Designing a minibinder against mannosyl-3-phosphoglycerate phosphatase

The chemical problem at this site on mannosyl-3-phosphoglycerate phosphatase, from an unclassified Oleiphilus, was how to cover hydrophobic side chains while accommodating the charged and polar groups beside them. The starting point was a helical minibinder of 63 residues. All structures here were computed, and every effect on binding was judged from those models rather than measured.

Target sequence: MRPLNDILIFTDLDGTLLDHETYSYKAAQGAITVLRERNAHIIPVTSKTRAEVMILRASLELNTPFVVENGAAVFIPKSQFEFNHDSLLDCDEFWCKAFGLPREQHQDLMSKLSRELQDCCMTFGMLGNKQIAEVTGLSLDHAALANQREYSDPILWQGSDVQKSQLRKEVEGLGYRIQEGGRFLHITNGYDKGKALVWLKQQYICNNANTPFRAIALGDSDNDIDMLEAADQAIVIKNPNKPTLMLPSDINEIRSASAGPKGWAESLSSFLDLDLGEPSL

Starting binder: SVSEEFLAAIRLMSKRALERLLDDLEEDLEDVEDNGDDEEEKEELEEMIEAVEEVLEEKFGVQ

Predicted complex (target, then binder):
Amino acid sequence: MRPLNDILIFTDLDGTLLDHETYSYKAAQGAITVLRERNAHIIPVTSKTRAEVMILRASLELNTPFVVENGAAVFIPKSQFEFNHDSLLDCDEFWCKAFGLPREQHQDLMSKLSRELQDCCMTFGMLGNKQIAEVTGLSLDHAALANQREYSDPILWQGSDVQKSQLRKEVEGLGYRIQEGGRFLHITNGYDKGKALVWLKQQYICNNANTPFRAIALGDSDNDIDMLEAADQAIVIKNPNKPTLMLPSDINEIRSASAGPKGWAESLSSFLDLDLGEPSL
Amino acid sequence: SVSEEFLAAIRLMSKRALERLLDDLEEDLEDVEDNGDDEEEKEELEEMIEAVEEVLEEKFGVQ
């Protein structure tokens, strides 16, 4: 049995590893088991908070790093890597690489916007858990977990498209960017899922005697494009409710036949020769 | 009622994160009590607060 300990599998969750409707990974369980037995590294890369991801990690018995809040931070189990403490934050059982601004600095940033634009922005911090639940459709307790943000503070936009363009200008004038994600805007200092992938791959190389690693990325939507482009191999998971995701022609890409965890398992099994020994072409 | 997922998640949180969550939930409860008419939400918030307090006491000795 060929080991896969040089394989890093960077995977989005909702609509990719998790079924869009049920949030189950059941259809991927067989592939996950084989990947773990062969020592592949399964690394969640998600819009979710650390609090939300920890449940899945426990359920799957993962001890790998994970990327939260769309690339705003990377958490690395201290048991996996020895690192220079000067470059990373000490977060109990994890080392933390923070790419995003700490959440409390988002309040300071909001206060620098013109009052008209401030009145159009309702952050998660301003909304509170009840209103987050109402806007997102989450239950109150799941909204509380989604609100445990550490390096972002999503903004429910309540202004016009003209005011949104004004917001973008003011935010850029302060040295930041506006990223759109579904119903929410995010003020970022330029982090993304792809930059997190590149950084973490380099950490694996450095901590393993400069041994080369191969990064596979799996995603289904626009917020995965940066991750998919940054990987050595992209796997685009089918999203039946959205237009075909387009990548540059020079990207090594595979497109799944099925959506969600089924497509995840089929594509990885074929590409990595997990079950039948027939490589994907 | 409070989900198994929430109960599992709070047991994995740091002391500092639990204290911040507790403060947030207590603020939510004050808001519901001030606005006066959603007994089901009040009960759910009280259950969440109690669960967080239990984990704080059990894992970190906070009373």

Each mutant was built on the baseline, the best design up to that point, and compared with it. Replacements always refer to the binder.

Mutant 1. Threonine went in place of Met13 and serine in place of Leu21, both of which had rested on the target's Gln148. Incorporating the pair was predicted to reduce affinity sharply. No reliable bound arrangement emerged. Small polar side chains probably could not supply the same packing, though either replacement might have been responsible.

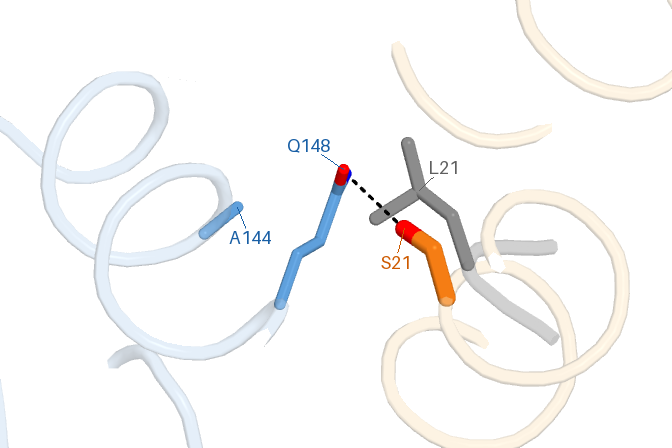
Serine in place of Leu21 near target Ala144 and Gln148, with the old side chain gray, the new one orange and target residues blue. The close-ups each come from a single predicted structure, whose polar contacts are dashed; the text follows the consensus of the predictions, so the two can differ.

Mutant 2. Asparagine went in place of Glu44, which lay against the target's Leu140 and near the like charge of its Asp141. Applied to the baseline, this was computed to be binding-neutral. Asn44 removed the charge but only grazed Leu140, so lost packing may have offset any electrostatic relief.

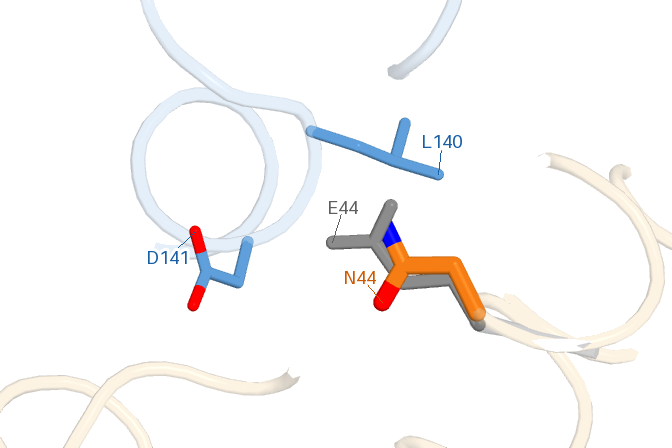
Asparagine in place of Glu44, with target Leu140 and Asp141.

Mutant 3. Aspartate went in place of Glu44, at the same spot beside target Leu140 and Asp141. Should the binder carry it, the model indicated, affinity would hold steady. The shorter acid hardly reached Leu140 and no longer sat close to Asp141, perhaps another even trade.

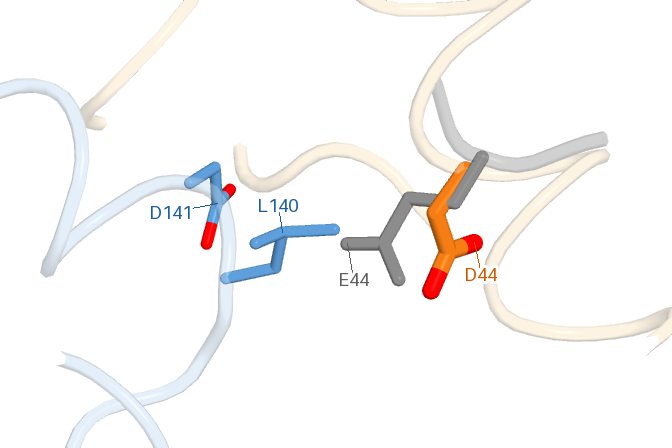
Aspartate in place of Glu44, with target Leu140 and Asp141.

Mutant 4. Aspartate in place of Glu44 was combined with asparagine in place of Leu25, which only brushed the target's Asn129. The takeaway was that predicted binding deteriorated greatly. Asn25 still brushed Asn129, but binder Leu21 left target Gln148, and binder Asp28 lost its hydrogen bond to Asn129. Since Asp44 alone had been neutral, suspicion fell on position 25, where leucine may have held the second helix in place.

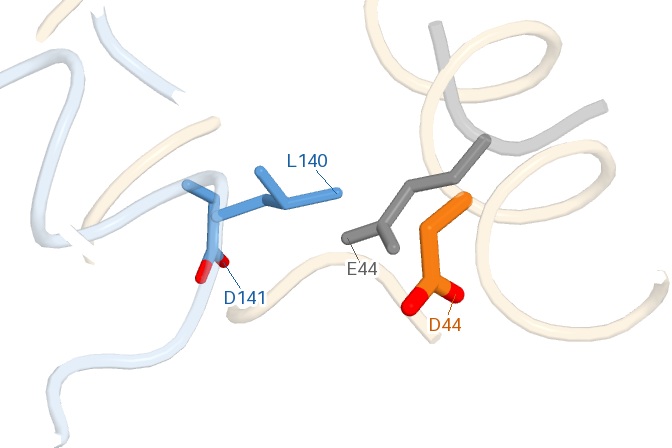
Aspartate in place of Glu44 in this double mutant, with target Leu140 and Asp141.

Mutant 5. Isoleucine went in place of Ala9, which sat in the first helix against the target's Ile55 and Leu145. Set against the baseline, its computed binding was inferior. Ile9 kept both partners, and binder Ala8 and Leu12 also met Ile55. The added contacts did not explain the loss, but a branched side chain may have fitted awkwardly where a methyl group sufficed.

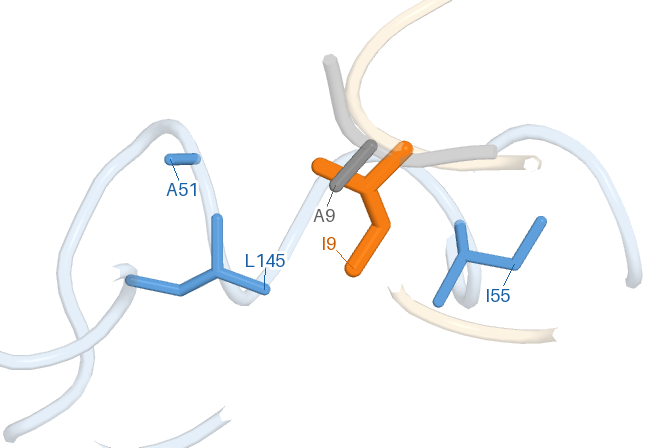
Isoleucine in place of Ala9, with target Ala51, Ile55 and Leu145.

Mutant 6. Phenylalanine went in place of Glu44, the acid beside target Leu140 and Asp141. Incorporating it was predicted to boost affinity, and this mutant became the baseline. The ring lay against both target residues. It probably helped by removing the like charge while still covering Leu140, a combination that neither asparagine nor aspartate had offered.

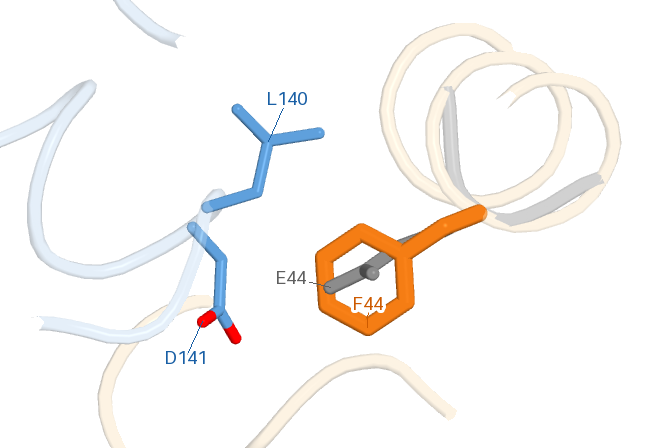
Phenylalanine in place of Glu44, with target Leu140 and Asp141.

Mutant 7. Tyrosine went in place of Met48, which also contacted target Leu140 and Asp141, one turn further along the third helix. Applied to the baseline, it strongly disfavored binding in the prediction. The model could not place the binder with confidence. A rigid, hydroxyl-bearing ring may not have fitted the space occupied by flexible methionine.

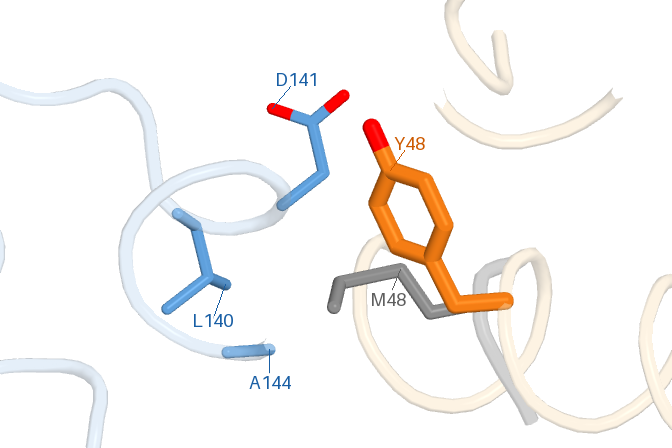
Tyrosine in place of Met48, with target Leu140, Asp141 and Ala144.

Mutant 8. Leucine went in place of Phe44, whose ring covered target Leu140 and Asp141. Should the binder carry leucine, its affinity was expected to stay about level, so phenylalanine remained. Leu44 touched only Leu140, suggesting that hydrophobic cover there mattered more than aromaticity or contact with Asp141.

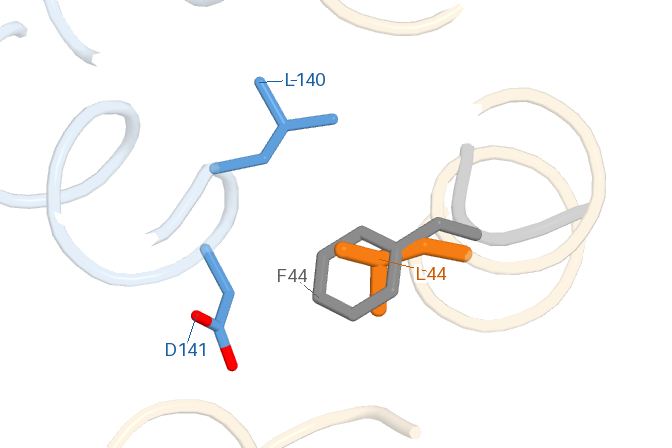
Leucine in place of Phe44, with target Leu140 and Asp141.

Mutant 9. Aspartate went in place of Phe6, which leaned on target Asp141 and Leu145, and glutamine in place of Leu21, the partner of target Gln148. Here the takeaway was a steep decline in modelled binding. No dependable docking was found. An acid beside Asp141 would plausibly be repelled, and both replacements gave up hydrophobic surface, but their effects could not be separated.

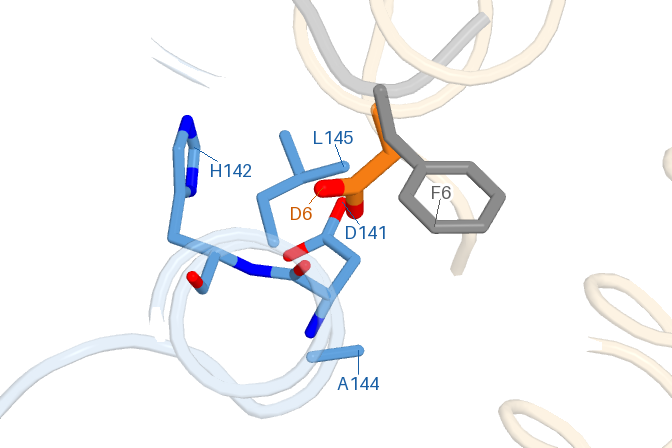
Aspartate in place of Phe6, overlaid on the earlier design's pose, with target Asp141, His142, Ala144 and Leu145.

Mutant 10. Histidine went in place of Ala9, next to target Ile55 and Leu145, and isoleucine in place of Glu41, which formed a salt bridge with target Lys130. Compared with the baseline, the mutant was computed to bind less well. His9 kept its neighbors and hydrogen-bonded to the backbone of target Glu52, while Ile41 touched Lys130 without pairing with its charge. Crowding at position 9, the missing salt bridge or both could have been the cause.

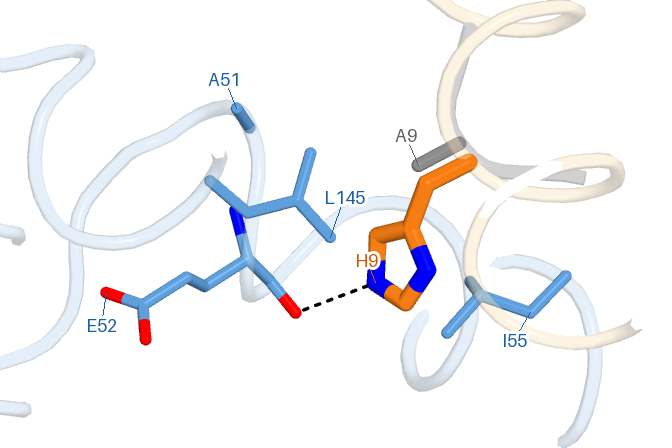
Histidine in place of Ala9, with target Ala51, Glu52, Ile55 and Leu145.

Mutant 11. Aspartate went in place of Glu5, which rested against the target's His142. Incorporating it raised the predicted affinity, and it was carried forward alongside Phe44. Asp5 kept the contact and added a hydrogen bond to His142, probably because the shorter side chain held its carboxylate at a better distance from the imidazole.

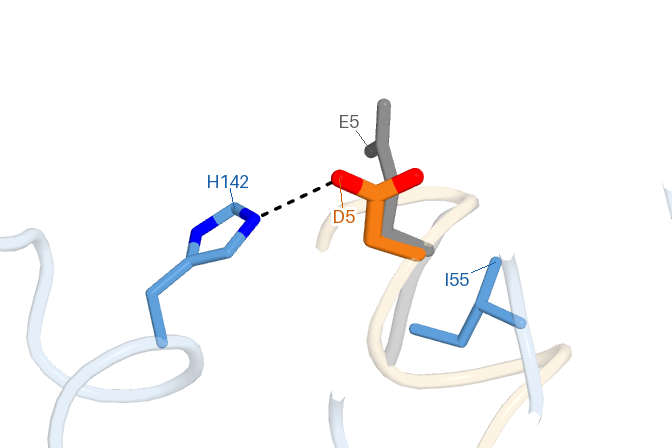
Aspartate in place of Glu5, with target Ile55 and His142.

Mutant 12. Tryptophan went in place of Leu12, which contacted target Met54, and tyrosine in place of Ser14, a loop residue that just reached target Asp92. Applied together, they were predicted to disfavor binding. Trp12 spanned target Met54 and Ala58, while Tyr14 lay on target Arg50 and hydrogen-bonded to Glu150. The richer contacts did not account for the decline, and neither replacement was tested alone.

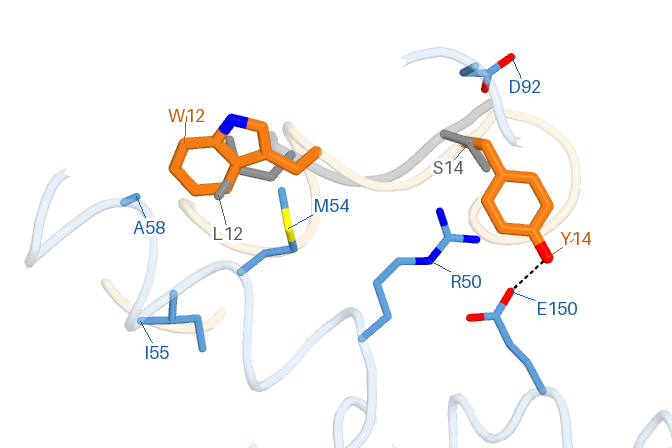
Tryptophan in place of Leu12 and tyrosine in place of Ser14, with target Arg50, Met54, Ala58, Asp92 and Glu150.

Mutant 13. Asparagine went in place of Met48, which lay over target Leu140 and Asp141. Should the binder carry it, affinity was expected to fall steeply. As with tyrosine, no trustworthy complex emerged. With both a larger ring and a smaller amide poorly tolerated, the position appeared to need methionine's pliable, nonpolar shape.

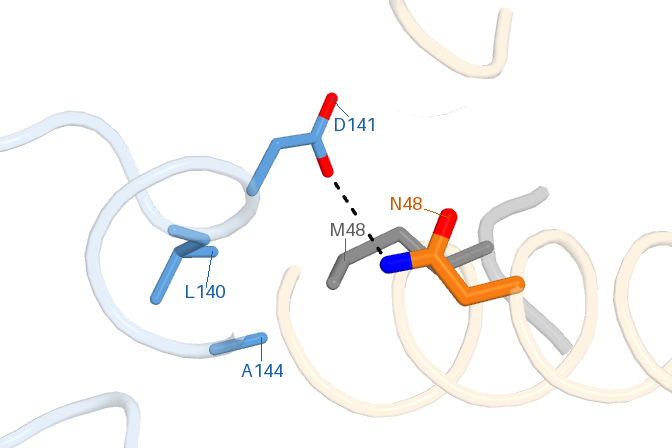
Asparagine in place of Met48, with target Leu140, Asp141 and Ala144.

Mutant 14. Serine went in place of Asp28, which hydrogen-bonded to target Asn129, and aspartate in place of Glu41, the salt-bridge partner of target Lys130. The takeaway was improved predicted binding, and both entered the baseline. Each kept its predecessor's polar interaction. In addition, binder Asp24 bonded to Asn129, Asp37 met Lys130 and Asp5 reached target Ile55. The shorter side chains may have let the helices settle closer, although neither could be credited individually.

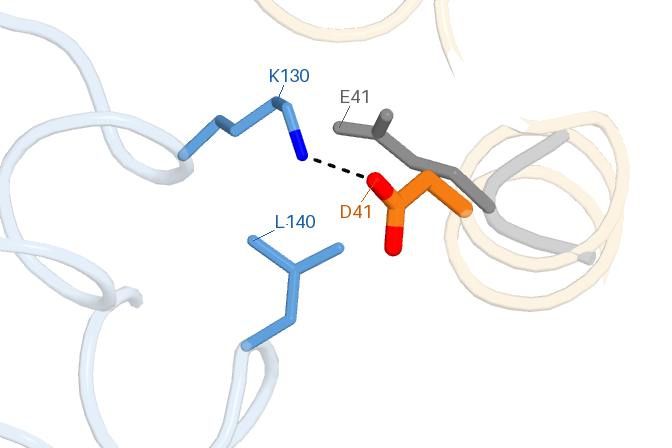
Aspartate in place of Glu41, with target Lys130 and Leu140.

Mutant 15. Leucine in place of Phe44, the residue covering target Leu140 and Asp141, was tried on this updated baseline. Set side by side, the two were essentially indistinguishable in computed binding, and phenylalanine stayed. Leu44 retained Leu140, which binder Asp41 now touched too, while Asp5 slipped off target Ile55. Either hydrophobic side chain again seemed adequate.

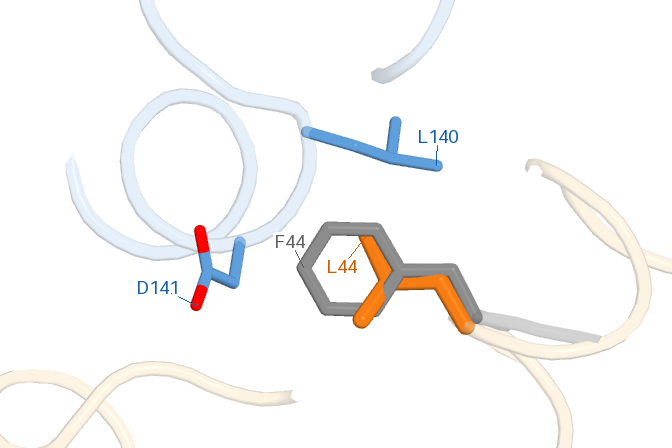
Leucine in place of Phe44, with target Leu140 and Asp141.

Mutant 16. Valine went in place of Ile10, a first-helix residue with no persistent target contact. Incorporating it was not predicted to alter affinity appreciably, and it was not kept. Val10 likewise stayed clear of the target, and only small shifts appeared elsewhere, as might be expected of a conservative change outside the interface.

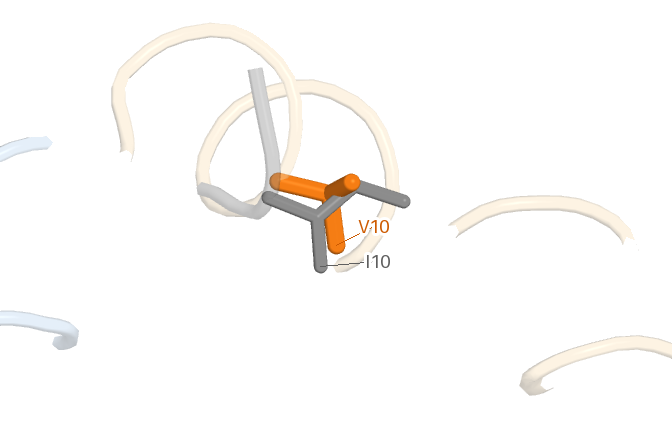
Valine in place of Ile10, with no target residue near enough to be drawn.

The best design overall was mutant 14, carrying Asp5, Ser28, Asp41 and Phe44. Its interface was modelled with confidence, and its predicted binding was far better than that of the starting binder.

Final binder: SVSEDFLAAIRLMSKRALERLLDDLEESLEDVEDNGDDEEDKEFLEEMIEAVEEVLEEKFGVQ

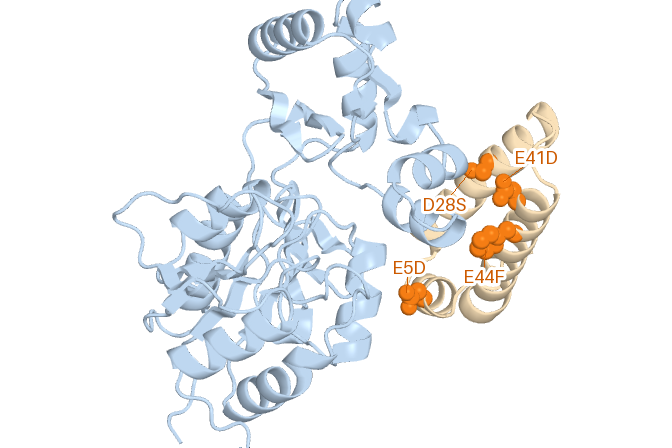
The final complex, with the target pale blue, the binder pale orange and side chains that differ from the start shown as orange spheres.

Taken together, the predictions favored a hydrophobic center with short polar side chains around it. Target Leu140 was best covered by methionine at binder position 48 and phenylalanine or leucine at 44, with the untested Leu45 alongside. Target Ile55 and Leu145 appeared to suit a small alanine at 9. Binder Phe6 on Leu145, Leu21 on Gln148 and the supporting Leu25 also looked worth preserving, although they were only changed in double mutants.

At the edges, the models favored aspartate at 5 for target His142 and, as a pair, serine at 28 for Asn129 and aspartate at 41 for Lys130. They argued against polar replacements for the hydrophobic anchors, tyrosine at 48, bulk at 9 and the paired aromatics at 12 and 14. Extra contacts alone were no assurance of better predicted binding.